Designing a nanobody against a bacterial OmpA-like domain-containing protein

Target sequence, which may be one domain of the protein: MNRRVDIFMKTAKSWQEEFALLRQLAIESGLTEDLKWGHPCYTLENGNVFLIHGFKNYCAIAFFKGALMKDLQGILIQQTENVQSGRQIRFTSLAEIKKMKKTIKSYMAEAIAIEKAGLKVEFTKTVELVIPLEVERLLKKVPGLAVAFKKLTPGRKRAYVLHFAAAKQVKTMEARIERCAPLIMKGKGLNEY

Starting nanobody, numbered sequentially rather than by an antibody scheme: QVKLEESGGGLVQAGGSLRLSCAASGRITDGYTMGWFRQTPGKERELVAAIFLDTDRTHYADSVKGRFTISRDNAKSTVYLQMNSLKPEDTAVYYCAALDLVSLGEYWGPGTQVTVSS

All structures and effects on binding described here came from computation, not experiment.

1. With F52W+L101V, the mutant was expected to be a weaker binder than the starting design, which remained the current lead. In CDR2, Trp52 kept the phenylalanine's contacts with target Phe8, Gly38 and His39 and added a hydrogen bond to the backbone of target Trp37. In CDR3, Val101 still lay against target His39, His53 and Phe55 but lacked leucine's backbone hydrogen bond to His53. The shorter, branched valine may have fitted less well, although either substitution could have been responsible.

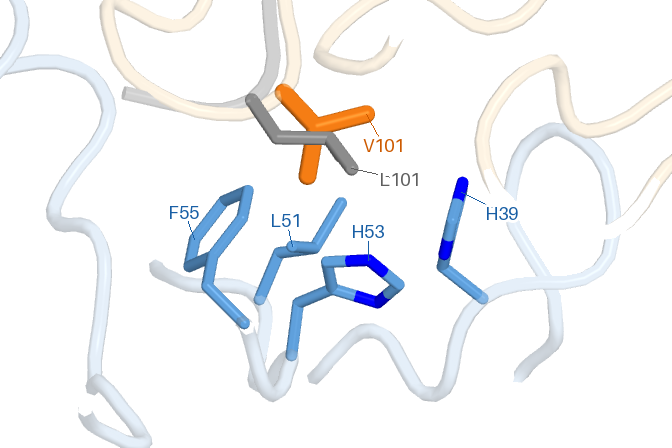
L101V beside target His39, Leu51, His53 and Phe55, with the old side chain gray, the new one orange and the target blue. Dashes in these pictures mark polar contacts in a single prediction; a bond that most other predictions lack is treated as absent in the text.

2. H59T+L104I was also expected to be a weaker binder than the current lead. Thr59 in CDR2 still touched target Gly38, and Ile104 in CDR3 still met target Ala62 and Phe64, so their own contacts did not explain the decline. Elsewhere, binder Phe52 traded target Phe8 and Gly38 for Gly54 and Phe55, and framework Leu47 left target Trp37. Conservative substitutions had apparently disturbed the surrounding fit.

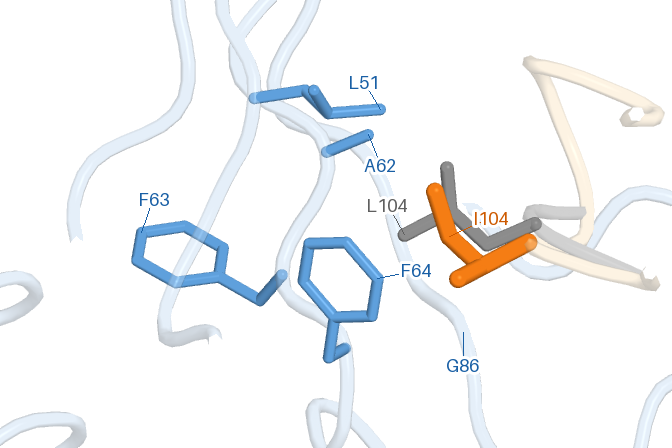
L104I with target Leu51, Ala62, Phe63 and Phe64.

3. F52L+L99M gave what was expected to be a stronger binder, and it became the current lead. Leu52 gave up target Phe8 and Gly38, kept His39 and reached Phe55. Met99 in CDR3 rested on target Trp37, as leucine had. Binder Asp54 gained a backbone hydrogen bond to target Lys56, and binder Leu101 gained contact with target Leu51. A smaller hydrophobic residue at 52 may have let CDR2 settle against the Phe55 strand, but the two substitutions were not separated here.

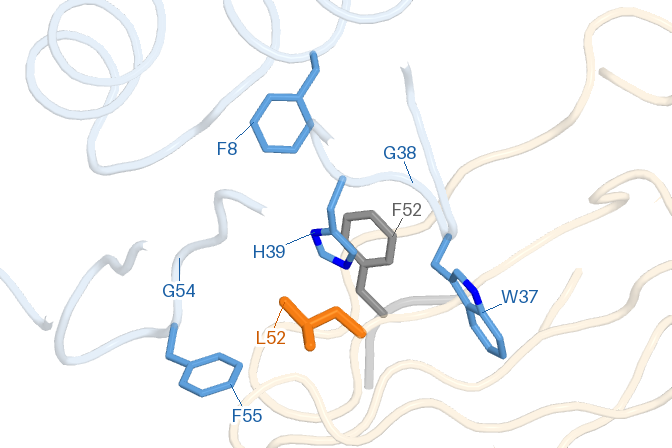
F52L among target Phe8, Gly38, His39 and Phe55.

4. The M99W+E106L mutant was expected to be a much weaker binder than the current lead. Trp99 touched target Trp37 and additionally Leu51, but Leu106 in CDR3 did not maintain the glutamate's contact with Trp37. The nanobody shifted on the target, and framework Trp108 also lost that residue. The bulky new ring may have crowded the site: a more hydrophobic surface helps only if its shape fits.

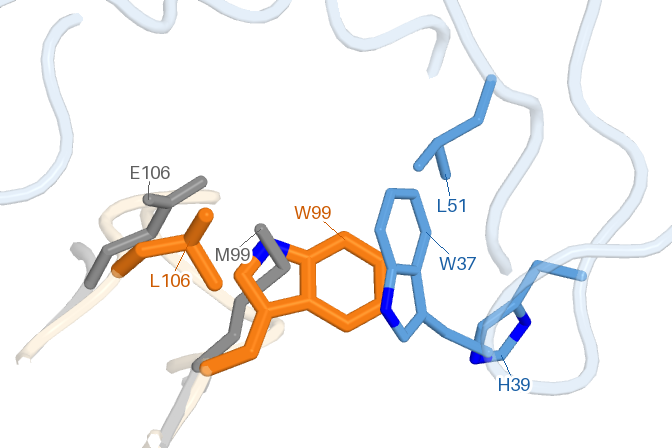
M99W+E106L near target Trp37, His39 and Leu51, with the old binder laid onto the new pose.

5. For L52N+E106Q, the expectation was a weaker binder than the current lead. Asn52 exchanged leucine's packing against target His39 and Phe55 for a hydrogen bond to the backbone of target Gly54, and binder Leu101 lost target Leu51. Gln106 stayed on target Trp37. Position 52 seemed the likelier cause, since a polar group must shed water to bind, and a new hydrogen bond may not repay lost hydrophobic contact.

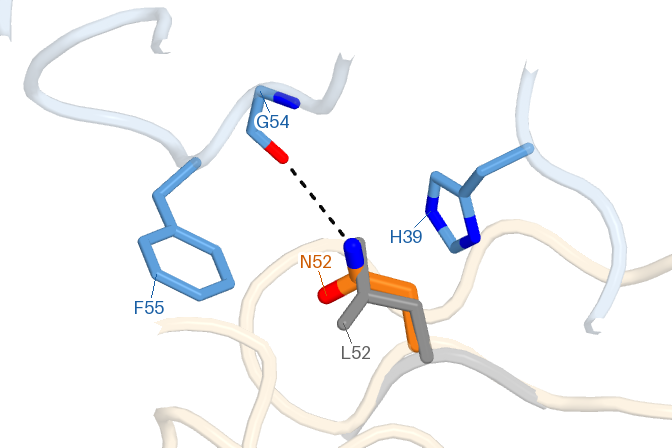
L52N next to target His39, Gly54 and Phe55.

6. L52D+L101Q was expected to be a far weaker binder than the current lead, and it could not be placed reliably on the target. Both leucines had lain against target His39 and Phe55, with Leu101 also reaching Leu51 and His53. Putting a carboxylate and an amide there probably removed much of the hydrophobic cover for these strands.

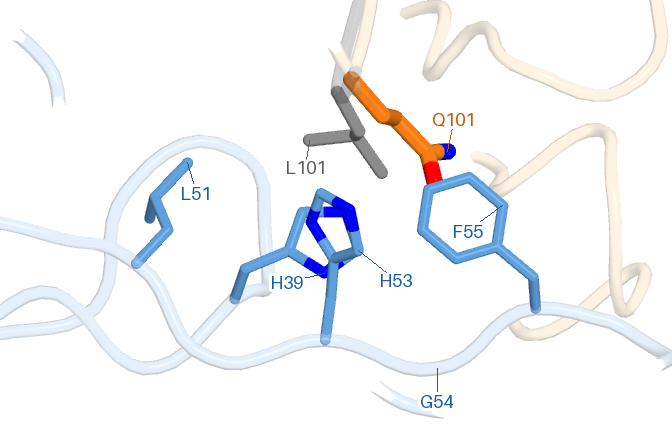
L101Q with target His39, Leu51, His53 and Phe55.

7. Combining T33H+L52R produced a mutant expected to be a much weaker binder than the current lead. Its binding position was uncertain, so no new contacts could be read. Thr33 in CDR1 had touched target Trp37 and hydrogen-bonded to target His39, and histidine may have been too large for that space. Arginine, meanwhile, brought a long, charged side chain to the spot where Leu52 had met aromatic rings.

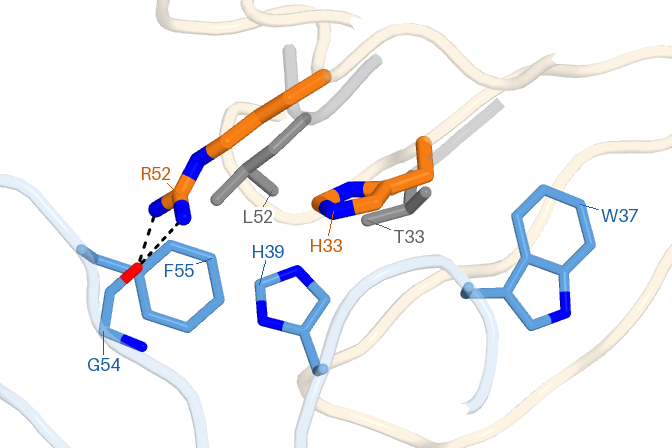
T33H+L52R near target Trp37, His39 and Phe55.

8. A far weaker binder than the current lead was expected from T55K+A97L, for which no dependable arrangement emerged. Binder Thr55 in CDR2 had rested on target Phe55, and binder Ala97 in CDR3 on target Trp37. Lysine may have been repelled by target Lys56, or leucine may have overfilled a space suited to alanine's methyl group.

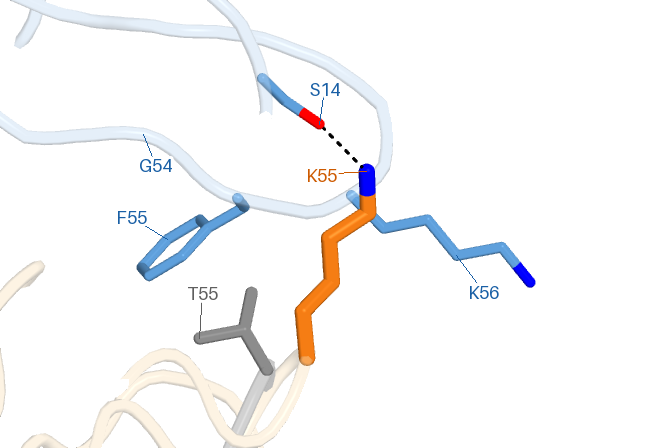
T55K beside target Gly54, Phe55 and Lys56.

9. L101Y+E106D was expected to be a much weaker binder than the current lead, and the way it would bind was unresolved. Tyrosine may have been too large and rigid for leucine's place among target His39, Leu51, His53 and Phe55. Aspartate kept the charge at binder position 106 but shortened the chain that had lain against target Trp37.

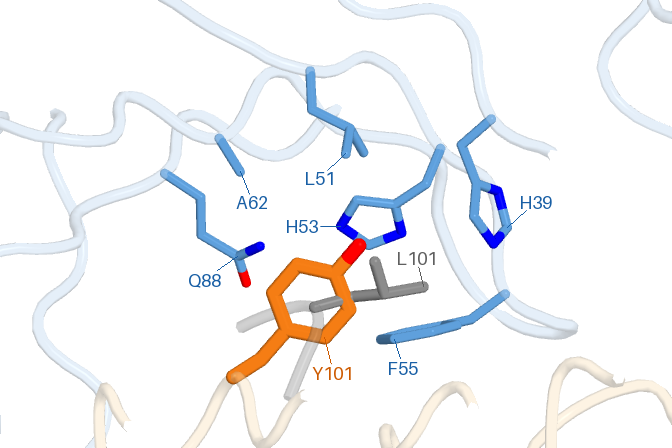
L101Y among target His39, Leu51, His53 and Phe55, with the mutant laid onto the earlier design's pose.

10. The D56G+M99L mutant was expected to be about as strong a binder as the current lead, which was retained. Neither aspartate nor glycine at CDR2 position 56 held a lasting contact with the target, and Leu99 met target Trp37 as methionine had. Since restoring leucine made little difference, F52L probably supplied the gain in mutant 3, unless D56G masked a cost here.

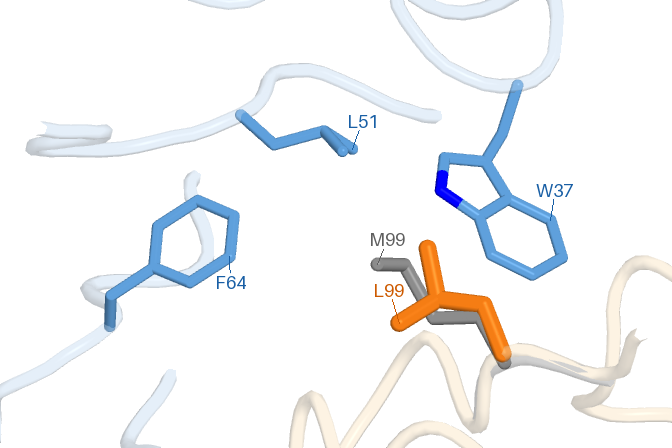
M99L with target Trp37, Leu51 and Phe64.

11. With A97M+L104D, the nanobody was expected to be a far weaker binder than the current lead, and it found no convincing position on the target. Leu104 had covered target Ala62, Phe63 and Phe64, a nonpolar patch poorly suited to a negative charge. Methionine at binder position 97 may also have crowded target Trp37, as suspected for leucine in mutant 8.

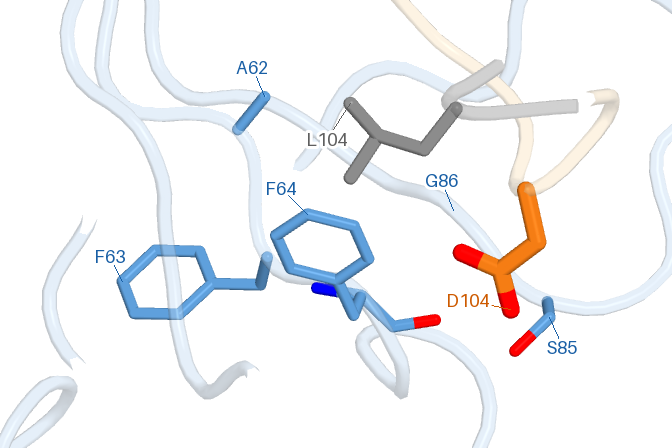
L104D by target Ala62, Phe63 and Phe64, with the mutant laid onto the earlier design's pose.

12. M34F+R57Y was expected to be a stronger binder and took over as the current lead. In CDR2, Arg57 had touched target Phe8 and hydrogen-bonded to its backbone and to target Thr11. Tyr57 instead lay against target Phe8, Gly38 and His39 and hydrogen-bonded to the Gly38 backbone, covering much the same surface as the original Phe52. In CDR1, Met34 had made no lasting contact, and Phe34 only grazed target Trp37. Tyrosine therefore seemed the likelier contributor, though it was not tested alone. The gain came despite binder Thr33 and Leu101 losing their hydrogen bonds to target His39 and His53, respectively.

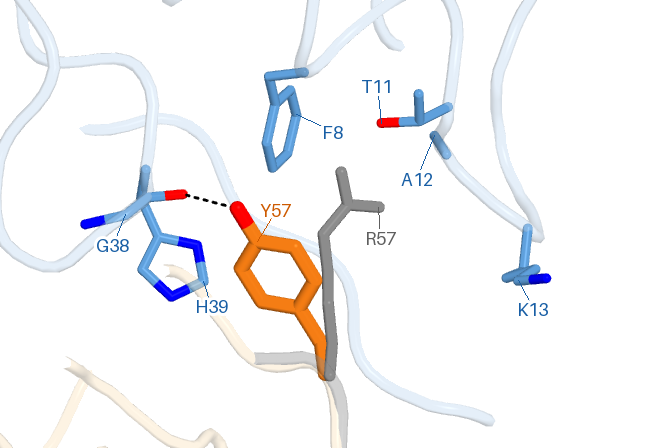
R57Y with target Phe8, Thr11, Gly38 and His39.

13. The expectation for V102P+L104A was a much weaker binder than the current lead. In CDR3, Val102 had touched target Phe55, Gln79 and Gln88, whereas Pro102 kept only Gln79. Ala104 no longer held target Ala62, Phe63 or Phe64. The nanobody moved, and binder Leu101 lost target Phe55 and a backbone hydrogen bond to target Gln88. Proline may have reshaped the loop while alanine removed a hydrophobic anchor.

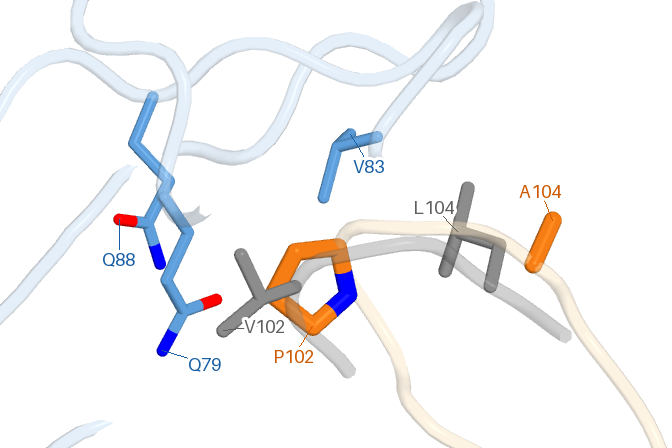
V102P+L104A near target Gln79, Val83 and Gln88, with the old binder laid onto the new pose.

14. L52N+M99R yielded a mutant expected to be a far weaker binder than the current lead. As in mutant 5, Asn52 left target Phe55 and hydrogen-bonded to the backbone of target Gly54. Arg99 still touched target Trp37 but introduced a charge where nonpolar residues had served. Binder Tyr57 also moved from target Gly38 and His39 to Thr11, so the cost probably extended beyond the substituted positions.

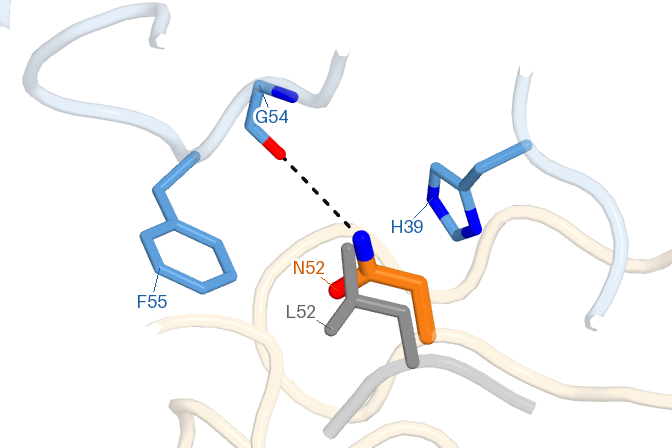
L52N beside target His39, Gly54 and Phe55.

15. T33H+D100S was expected to be a much weaker binder than the current lead, and no trustworthy complex was obtained. Binder Thr33 had packed against target Trp37, while Asp100 in CDR3 had made no persistent contact. Histidine at 33 had also appeared in mutant 7, which strengthened the suspicion of crowding, although Asp100 might have helped shape its loop.

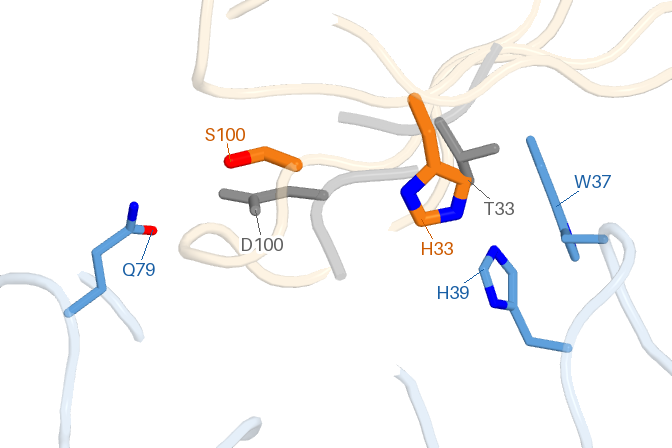
T33H+D100S near target Trp37, His39 and Gln79, with the mutant laid onto the earlier design's pose.

16. From M99V+L104I, a far weaker binder than the current lead was expected, and its placement was again unclear. Met99 had lain on target Trp37, and Leu104 on target Ala62, Phe63 and Phe64. Both replacements were hydrophobic but branched next to the backbone, which may have limited their reach or strained CDR3. Isoleucine at 104 had also accompanied the decline in mutant 2.

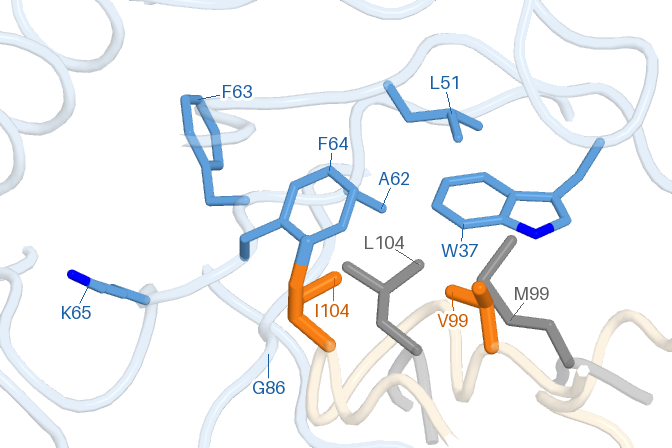
M99V+L104I with target Trp37, Leu51, Ala62 and Phe64.

The best design overall was mutant 12, carrying M34F+F52L+R57Y+L99M. It was expected to be a much stronger binder than the starting nanobody, and its interface was modelled with confidence.

Final sequence: QVKLEESGGGLVQAGGSLRLSCAASGRITDGYTFGWFRQTPGKERELVAAILLDTDYTHYADSVKGRFTISRDNAKSTVYLQMNSLKPEDTAVYYCAAMDLVSLGEYWGPGTQVTVSS

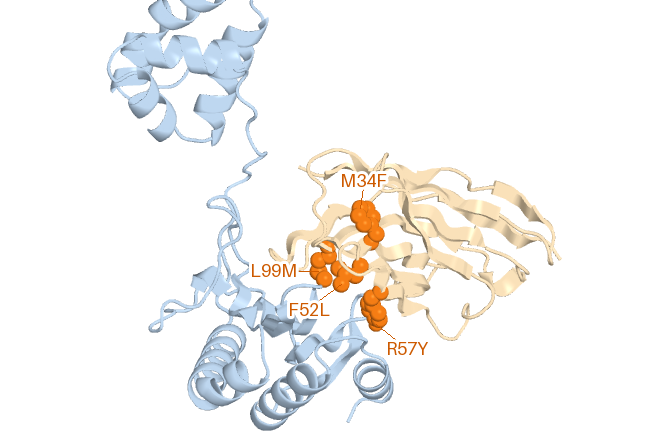
The whole final complex, with the target pale blue, the binder pale orange and the side chains that differ from the start as orange spheres.

The predictions favored a close, largely hydrophobic fit around the target's loop residue Trp37. On the binder, this meant small side chains at Thr33 and Ala97, methionine or leucine at 99, and support from Glu106 and framework Phe37 and Leu47.

Along the target's strands, they favored binder Leu101 against His39, Leu51, His53 and Phe55, with binder Leu52 and Val102 also meeting Phe55. Binder Leu104 covered target Ala62, Phe63 and Phe64. Tyrosine at binder position 57 appeared to suit target Phe8, Gly38 and His39, offering both a ring and a hydrogen bond. Further polar contacts joined binder Asp54 to target Lys56 and binder Asp62 to target Arg3.

The predictions argued against polar or charged residues at binder positions 52, 99, 101 and 104, larger ones at 33 and 97, bulkier rings at 52, 99 and 101, and proline at 102. Even valine at 99 or 101 and isoleucine or alanine at 104 appeared only in mutants expected to be weaker binders. Because every substitution came with a partner, these preferences remained inferences from pairs.